The binder covered a surface made of a helical stretch and neighboring strands near the N-terminus of a bacterial DUF6985 domain-containing protein, where hydrophobic side chains lay among charged ones.

Target sequence: MINELNISIWERAFLLPVEYDCYDDEVITDAQKSAVKMLAMHPEWIVSAKEQVERFCREEVLVDSENNKKDNIFSYIKPDYLFVKRDDHPRVAIMCKYRYDIEHGLAVVFSADGNISVGPQDIIL

Starting nanobody sequence: QVQLQESGGGLVQPGGSLRLSCIASGRTSSILLVGWFRQVPGKERTFVSGIDWDDGDSYYVNSVKGRFTISRDRAKNTVYLQMNSLKPEDTAVYYCAAVLHRSPYRYWGQGTQVTVSS

Every structure and every change in binding described here was predicted, and none was measured. Numbering runs sequentially along each chain and follows no antibody scheme. Each round substituted binder residues in the best design so far and was compared with that design.

## Round 1: P104A

The binder's Pro104, in CDR3, rested against the target's Asn6, Ile7, Ser8 and Ala13. With P104A, the predicted result was a looser binder. The variant could not be placed reliably on the target; perhaps this loop needed proline's rigidity at this stage.

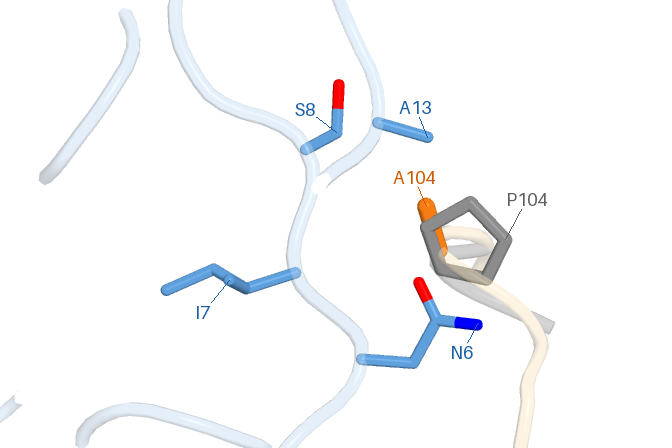
P104A beside target Asn6, Ile7, Ser8 and Ala13, with the old side chain gray, the new one orange and target residues blue. These views use one predicted model apiece and draw its polar contacts as dashes; the text counts only contacts that most of the models share.

## Round 2: L33I

Leu33, in CDR1, lay against the target's Lys37 and Met41. L33I was computed to be unfavorable, and no dependable pose emerged. Isoleucine is just as hydrophobic but branches nearer the backbone, so shape may have mattered.

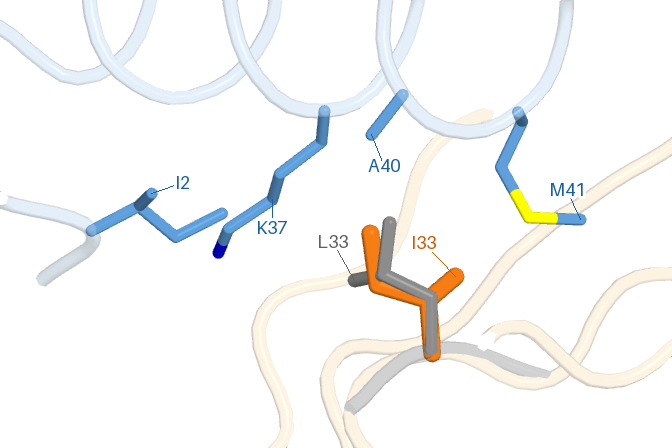
L33I laid onto the earlier pose, near target Lys37 and Met41.

## Round 3: P104N

P104N put a polar amide where proline met the target's strands. The model expected binding to fall, and the pose was uncertain. Like alanine, asparagine lacks the ring that may have steadied the loop.

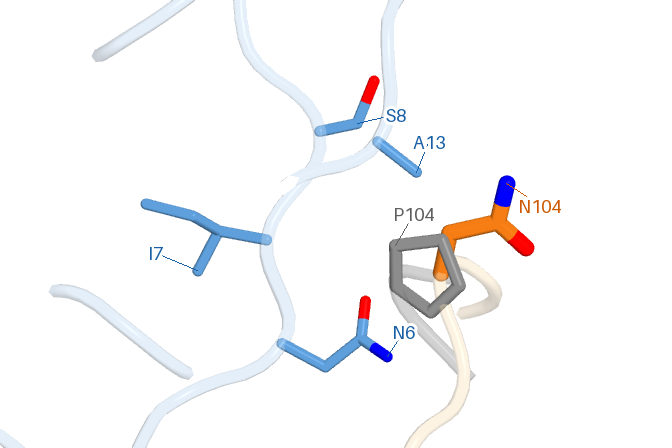
P104N laid onto the earlier pose, near target Asn6, Ile7, Ser8 and Ala13.

## Round 4: R106I

Arg106, in CDR3, hydrogen-bonded to the backbone of the target's Met41, leaned on Pro43 and formed a salt bridge with Glu44. The R106I variant was predicted to bind worse. It had no reliable pose, plausibly because isoleucine can supply neither polar interaction.

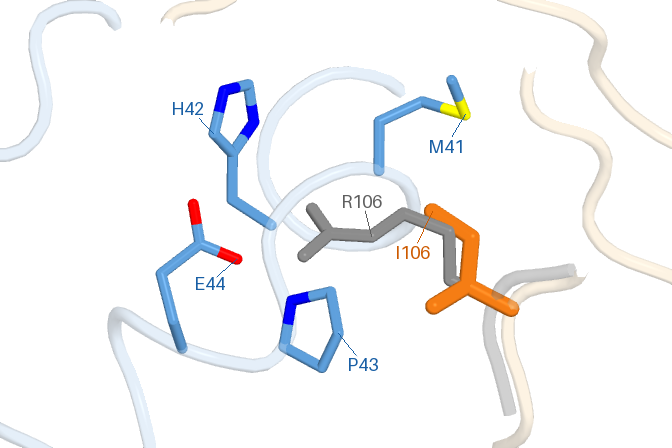
R106I laid onto the earlier pose, near target Met41, Pro43 and Glu44.

## Round 5: L32V

Leu32, in CDR1, touched the target's Ile2. With L32V, predicted recognition deteriorated, so the starting design still stood. The pose was unresolved, but valine may have been too short for this hydrophobic contact.

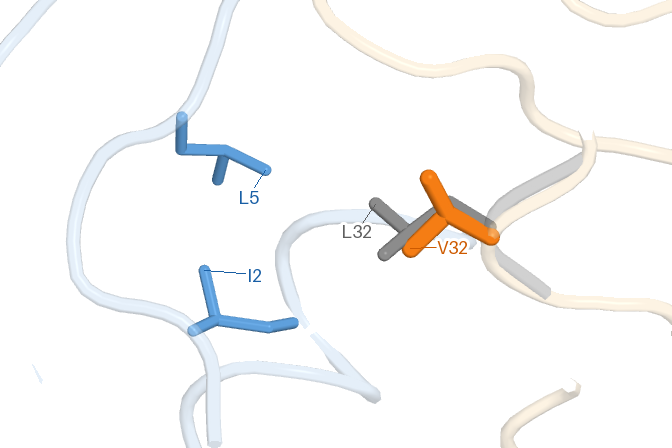
L32V laid onto the earlier pose, near target Ile2 and Leu5.

## Round 6: D55L

Asp55, in CDR2, only grazed the target's Lys37. D55L gave a tighter predicted binder and was carried forward. Leucine itself just brushed the target's Met1. Elsewhere, the binder's Phe37 gained contact with His42 and its Arg106 with Met41, while Asp52 stopped nestling against Lys37 but kept their salt bridge. The benefit may have come from this resettling.

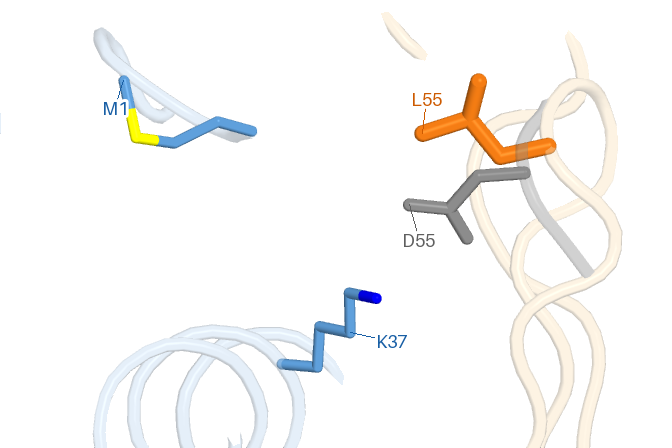
D55L with target Met1 and Lys37.

## Round 7: G35K

Gly35, in CDR1, made glancing contact with the target's Met41. G35K was computed to be strongly unfavorable. No trustworthy pose was found; a long, charged side chain probably had no room beside the methionine.

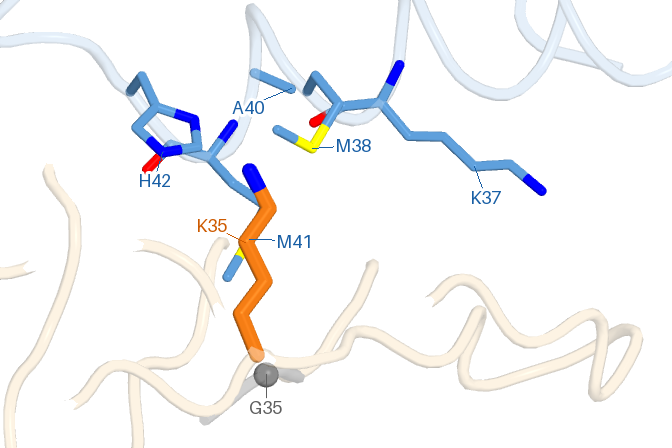
G35K laid onto the earlier pose, near target Met38, Met41 and His42.

## Round 8: L32K

Leu32 now lightly touched the target's Ile2 and Leu5. For L32K, the model expected binding to fall sharply, and it could not settle on a pose. A charge was probably a poor match for these hydrophobic neighbors.

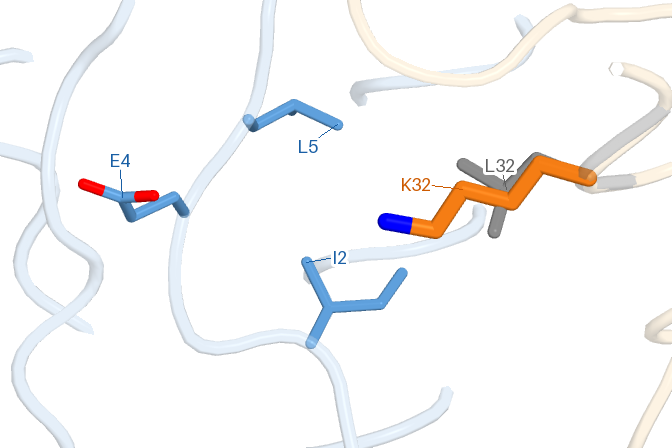
L32K laid onto the earlier pose, near target Ile2, Glu4 and Leu5.

## Round 9: R106I

R106I returned, this time alongside Leu55, with Arg106 still engaging the target's Met41, Pro43 and Glu44. The variant was predicted to bind about as well and was not kept. However, the pose had changed, bringing isoleucine against the target's Ile102 and Glu103. The tie therefore did not show that arginine was dispensable at the original site.

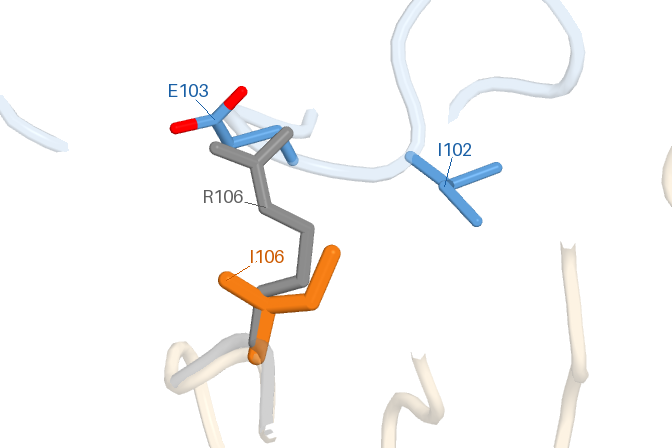
R106I with target Ile102 and Glu103, the old binder laid onto the new pose.

## Round 10: D52M

Asp52, in CDR2, formed a salt bridge with the target's Lys37. With D52M, predicted recognition deteriorated greatly, and the binder could not be positioned with confidence. Methionine removed the charge and added length, and either could have been responsible.

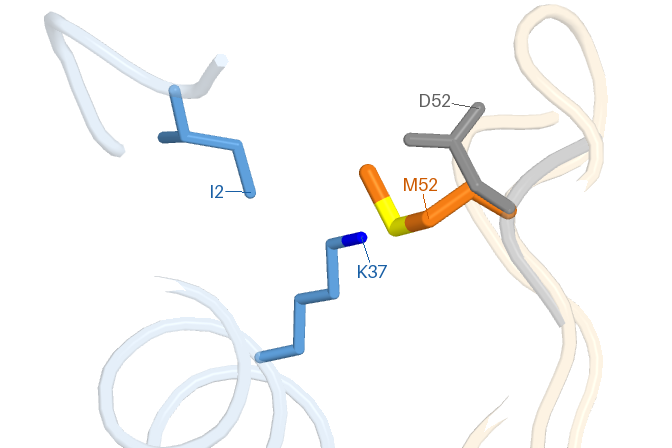
D52M laid onto the earlier pose, near target Ile2 and Lys37.

## Round 11: D52Y

D52Y replaced the same partner of the target's Lys37 with an aromatic ring. The result was a much looser predicted binder, again without a dependable pose. Together, the two substitutions suggested that this position suited a short, polar side chain.

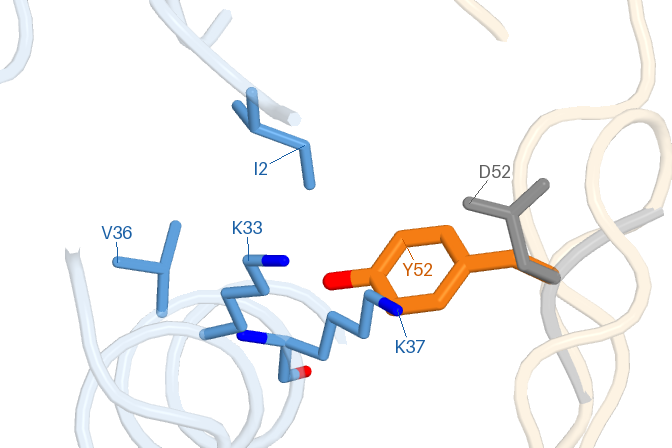
D52Y laid onto the earlier pose, near target Lys33, Val36 and Lys37.

## Round 12: A97R

Ala97, at the base of CDR3, scarcely reached the target's Met41. A97R was computed to be strongly favorable and was carried forward. The new arginine hydrogen-bonded to the Met41 backbone, lay against Pro43 and formed a salt bridge with Glu44.

The binder's Arg106 let go of Met41 and bonded to the backbone of the target's Asn6, while Val99 gained contact with Ala40 and Pro104 with Ala13. Arg97 had apparently taken over the anchoring role, freeing CDR3 to engage more of the target. Asp52 lost its salt bridge in this model, so that pairing was not indispensable.

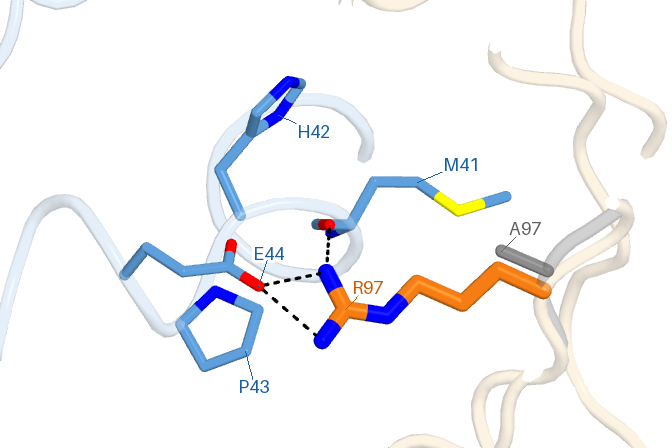
A97R with target Met41, His42, Pro43 and Glu44.

## Round 13: R102A

The binder's Arg102, in CDR3, skimmed the target's Asn6. For R102A, the model expected binding to rise, and the substitution was kept. Alanine made the same faint contact, so the contacts did not explain the gain.

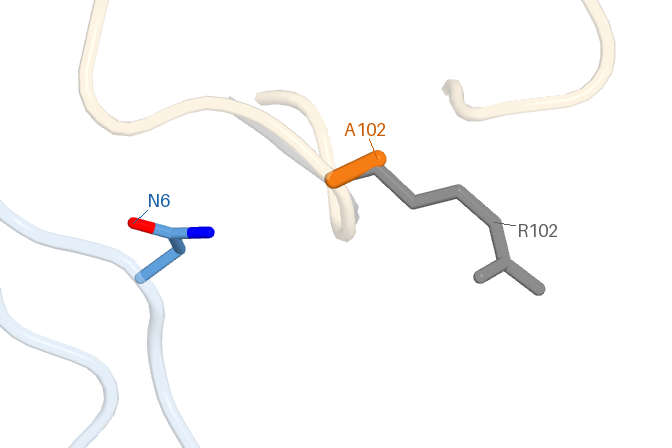
R102A with target Asn6.

## Round 14: D57S, P104A and R106T

Asp57, in CDR2, grazed the target's Lys37. Pro104 rested on Asn6, Ile7, Ser8 and Ala13, and Arg106 touched Pro43 and bonded to the backbones of Asn6 and Ala40. The variant with D57S, P104A and R106T was predicted to bind better and became the best design so far.

Ser57 brushed the target's Asp30 and Ser34, and Thr106 retained only the Pro43 contact. Ala104 kept proline's neighbors and added a backbone-to-backbone hydrogen bond with Ser8, chemically reasonable because alanine has the amide hydrogen that proline lacks. Elsewhere, the binder's Leu32 reached Lys37, Leu33 reached Met38 and Asp52 bonded to Ser34, while Tyr59 left Lys37.

No single substitution could be credited. P104A had fared worse alone in the starting design, so its effect may have depended on the surrounding loop.

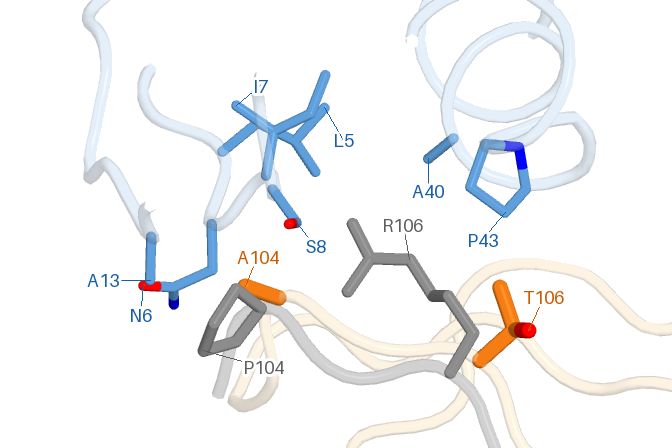
P104A and R106T with target Asn6, Ile7, Ser8, Ala13, Ala40 and Pro43.

## Round 15: L32R, D54Y and A104Y

Leu32 lay against the target's Ile2 and Lys37, Asp54 in CDR2 had no steady partner, and Ala104 sat on the strands, bonded to Ser8. With L32R, D54Y and A104Y together, predicted recognition deteriorated greatly, and no reliable pose remained. The charge at 32 echoed L32K, and tyrosine may have crowded position 104, but the causes could not be separated.

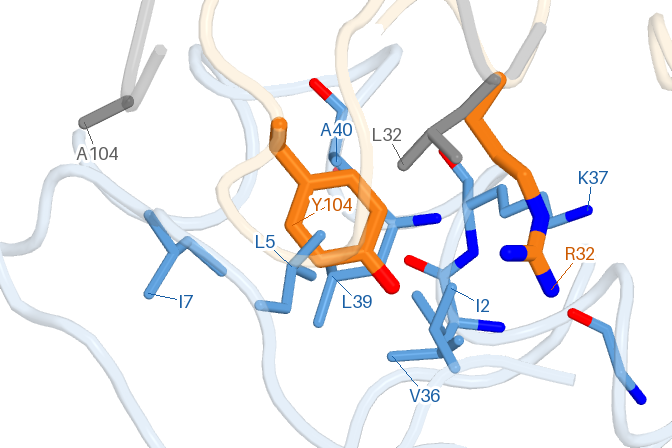
A104Y and L32R laid onto the earlier pose, near target Ile2, Ile7, Lys37 and Ala40.

## Round 16: V34M

Val34, in CDR1, made only marginal contact with the target's Met41. V34M gave about as tight a predicted binder and was not retained. Methionine's contact was equally slight, suggesting that the extra length offered the target little.

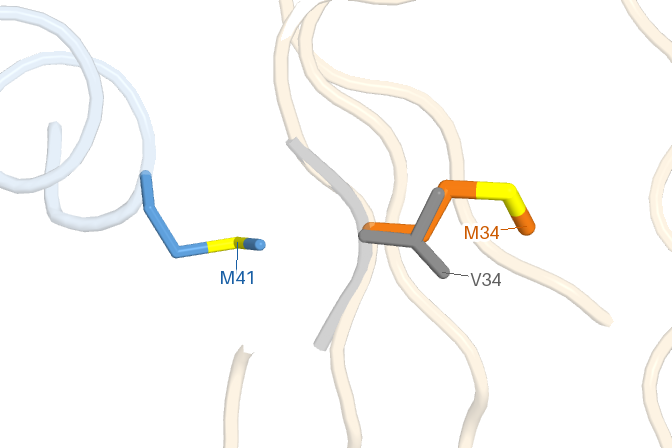
V34M with target Met41.

## Round 17: G35S

Gly35 still sat just within reach of the target's Met41. G35S was computed to be strongly unfavorable, and the pose was uncertain. Since small serine fared as lysine had, this position probably needed glycine's lack of a side chain or its backbone freedom.

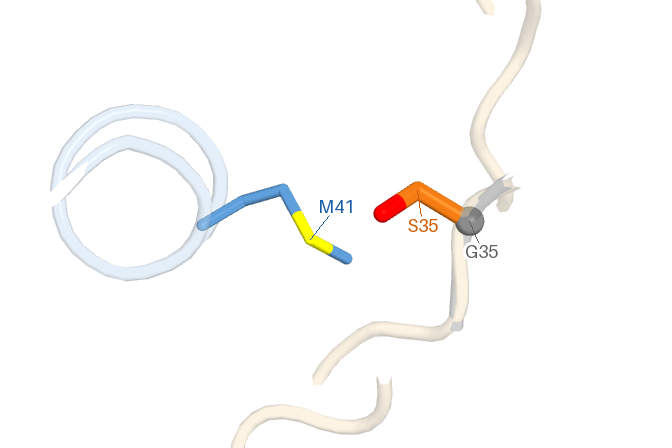
G35S laid onto the earlier pose, near target Met41.

## What this target wants from a binder

The best design overall came from round 14 and carried D55L, D57S, A97R, R102A, P104A and R106T. It was predicted to bind far better than the start, with a confidently modelled interface.

Final sequence: QVQLQESGGGLVQPGGSLRLSCIASGRTSSILLVGWFRQVPGKERTFVSGIDWDLGSSYYVNSVKGRFTISRDRAKNTVYLQMNSLKPEDTAVYYCRAVLHASAYTYWGQGTQVTVSS

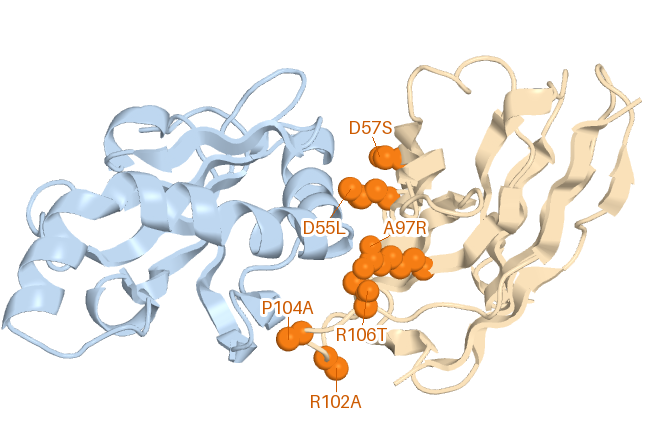
The final complex, with the target pale blue, the binder pale orange and side chains that differ from the start as orange spheres.

The predictions favored hydrophobic cover for the target's Met38, Met41 and His42, shared among the binder's Leu33, Phe37, Phe47, Tyr59 and Val99. Beside that patch, they favored an arginine, here at 97, to reach the Met41 backbone and Glu44.

Along the helix, the final model paired the binder's Asp52 with Ser34 and Lys37, and laid Leu55 against Asp30 and Lys33. On the strands, the binder's His101 hydrogen-bonded to Glu4 and Asn6, and its small Ala104 made a backbone bond with Ser8, although alanine was favored there only in combination with other changes.

The predictions also favored keeping the binder's leucines at 32 and 33 and its glycine at 35. They argued against shortening or charging position 32, branching near the backbone at 33, adding even a small side chain at 35, and placing large uncharged residues at 52.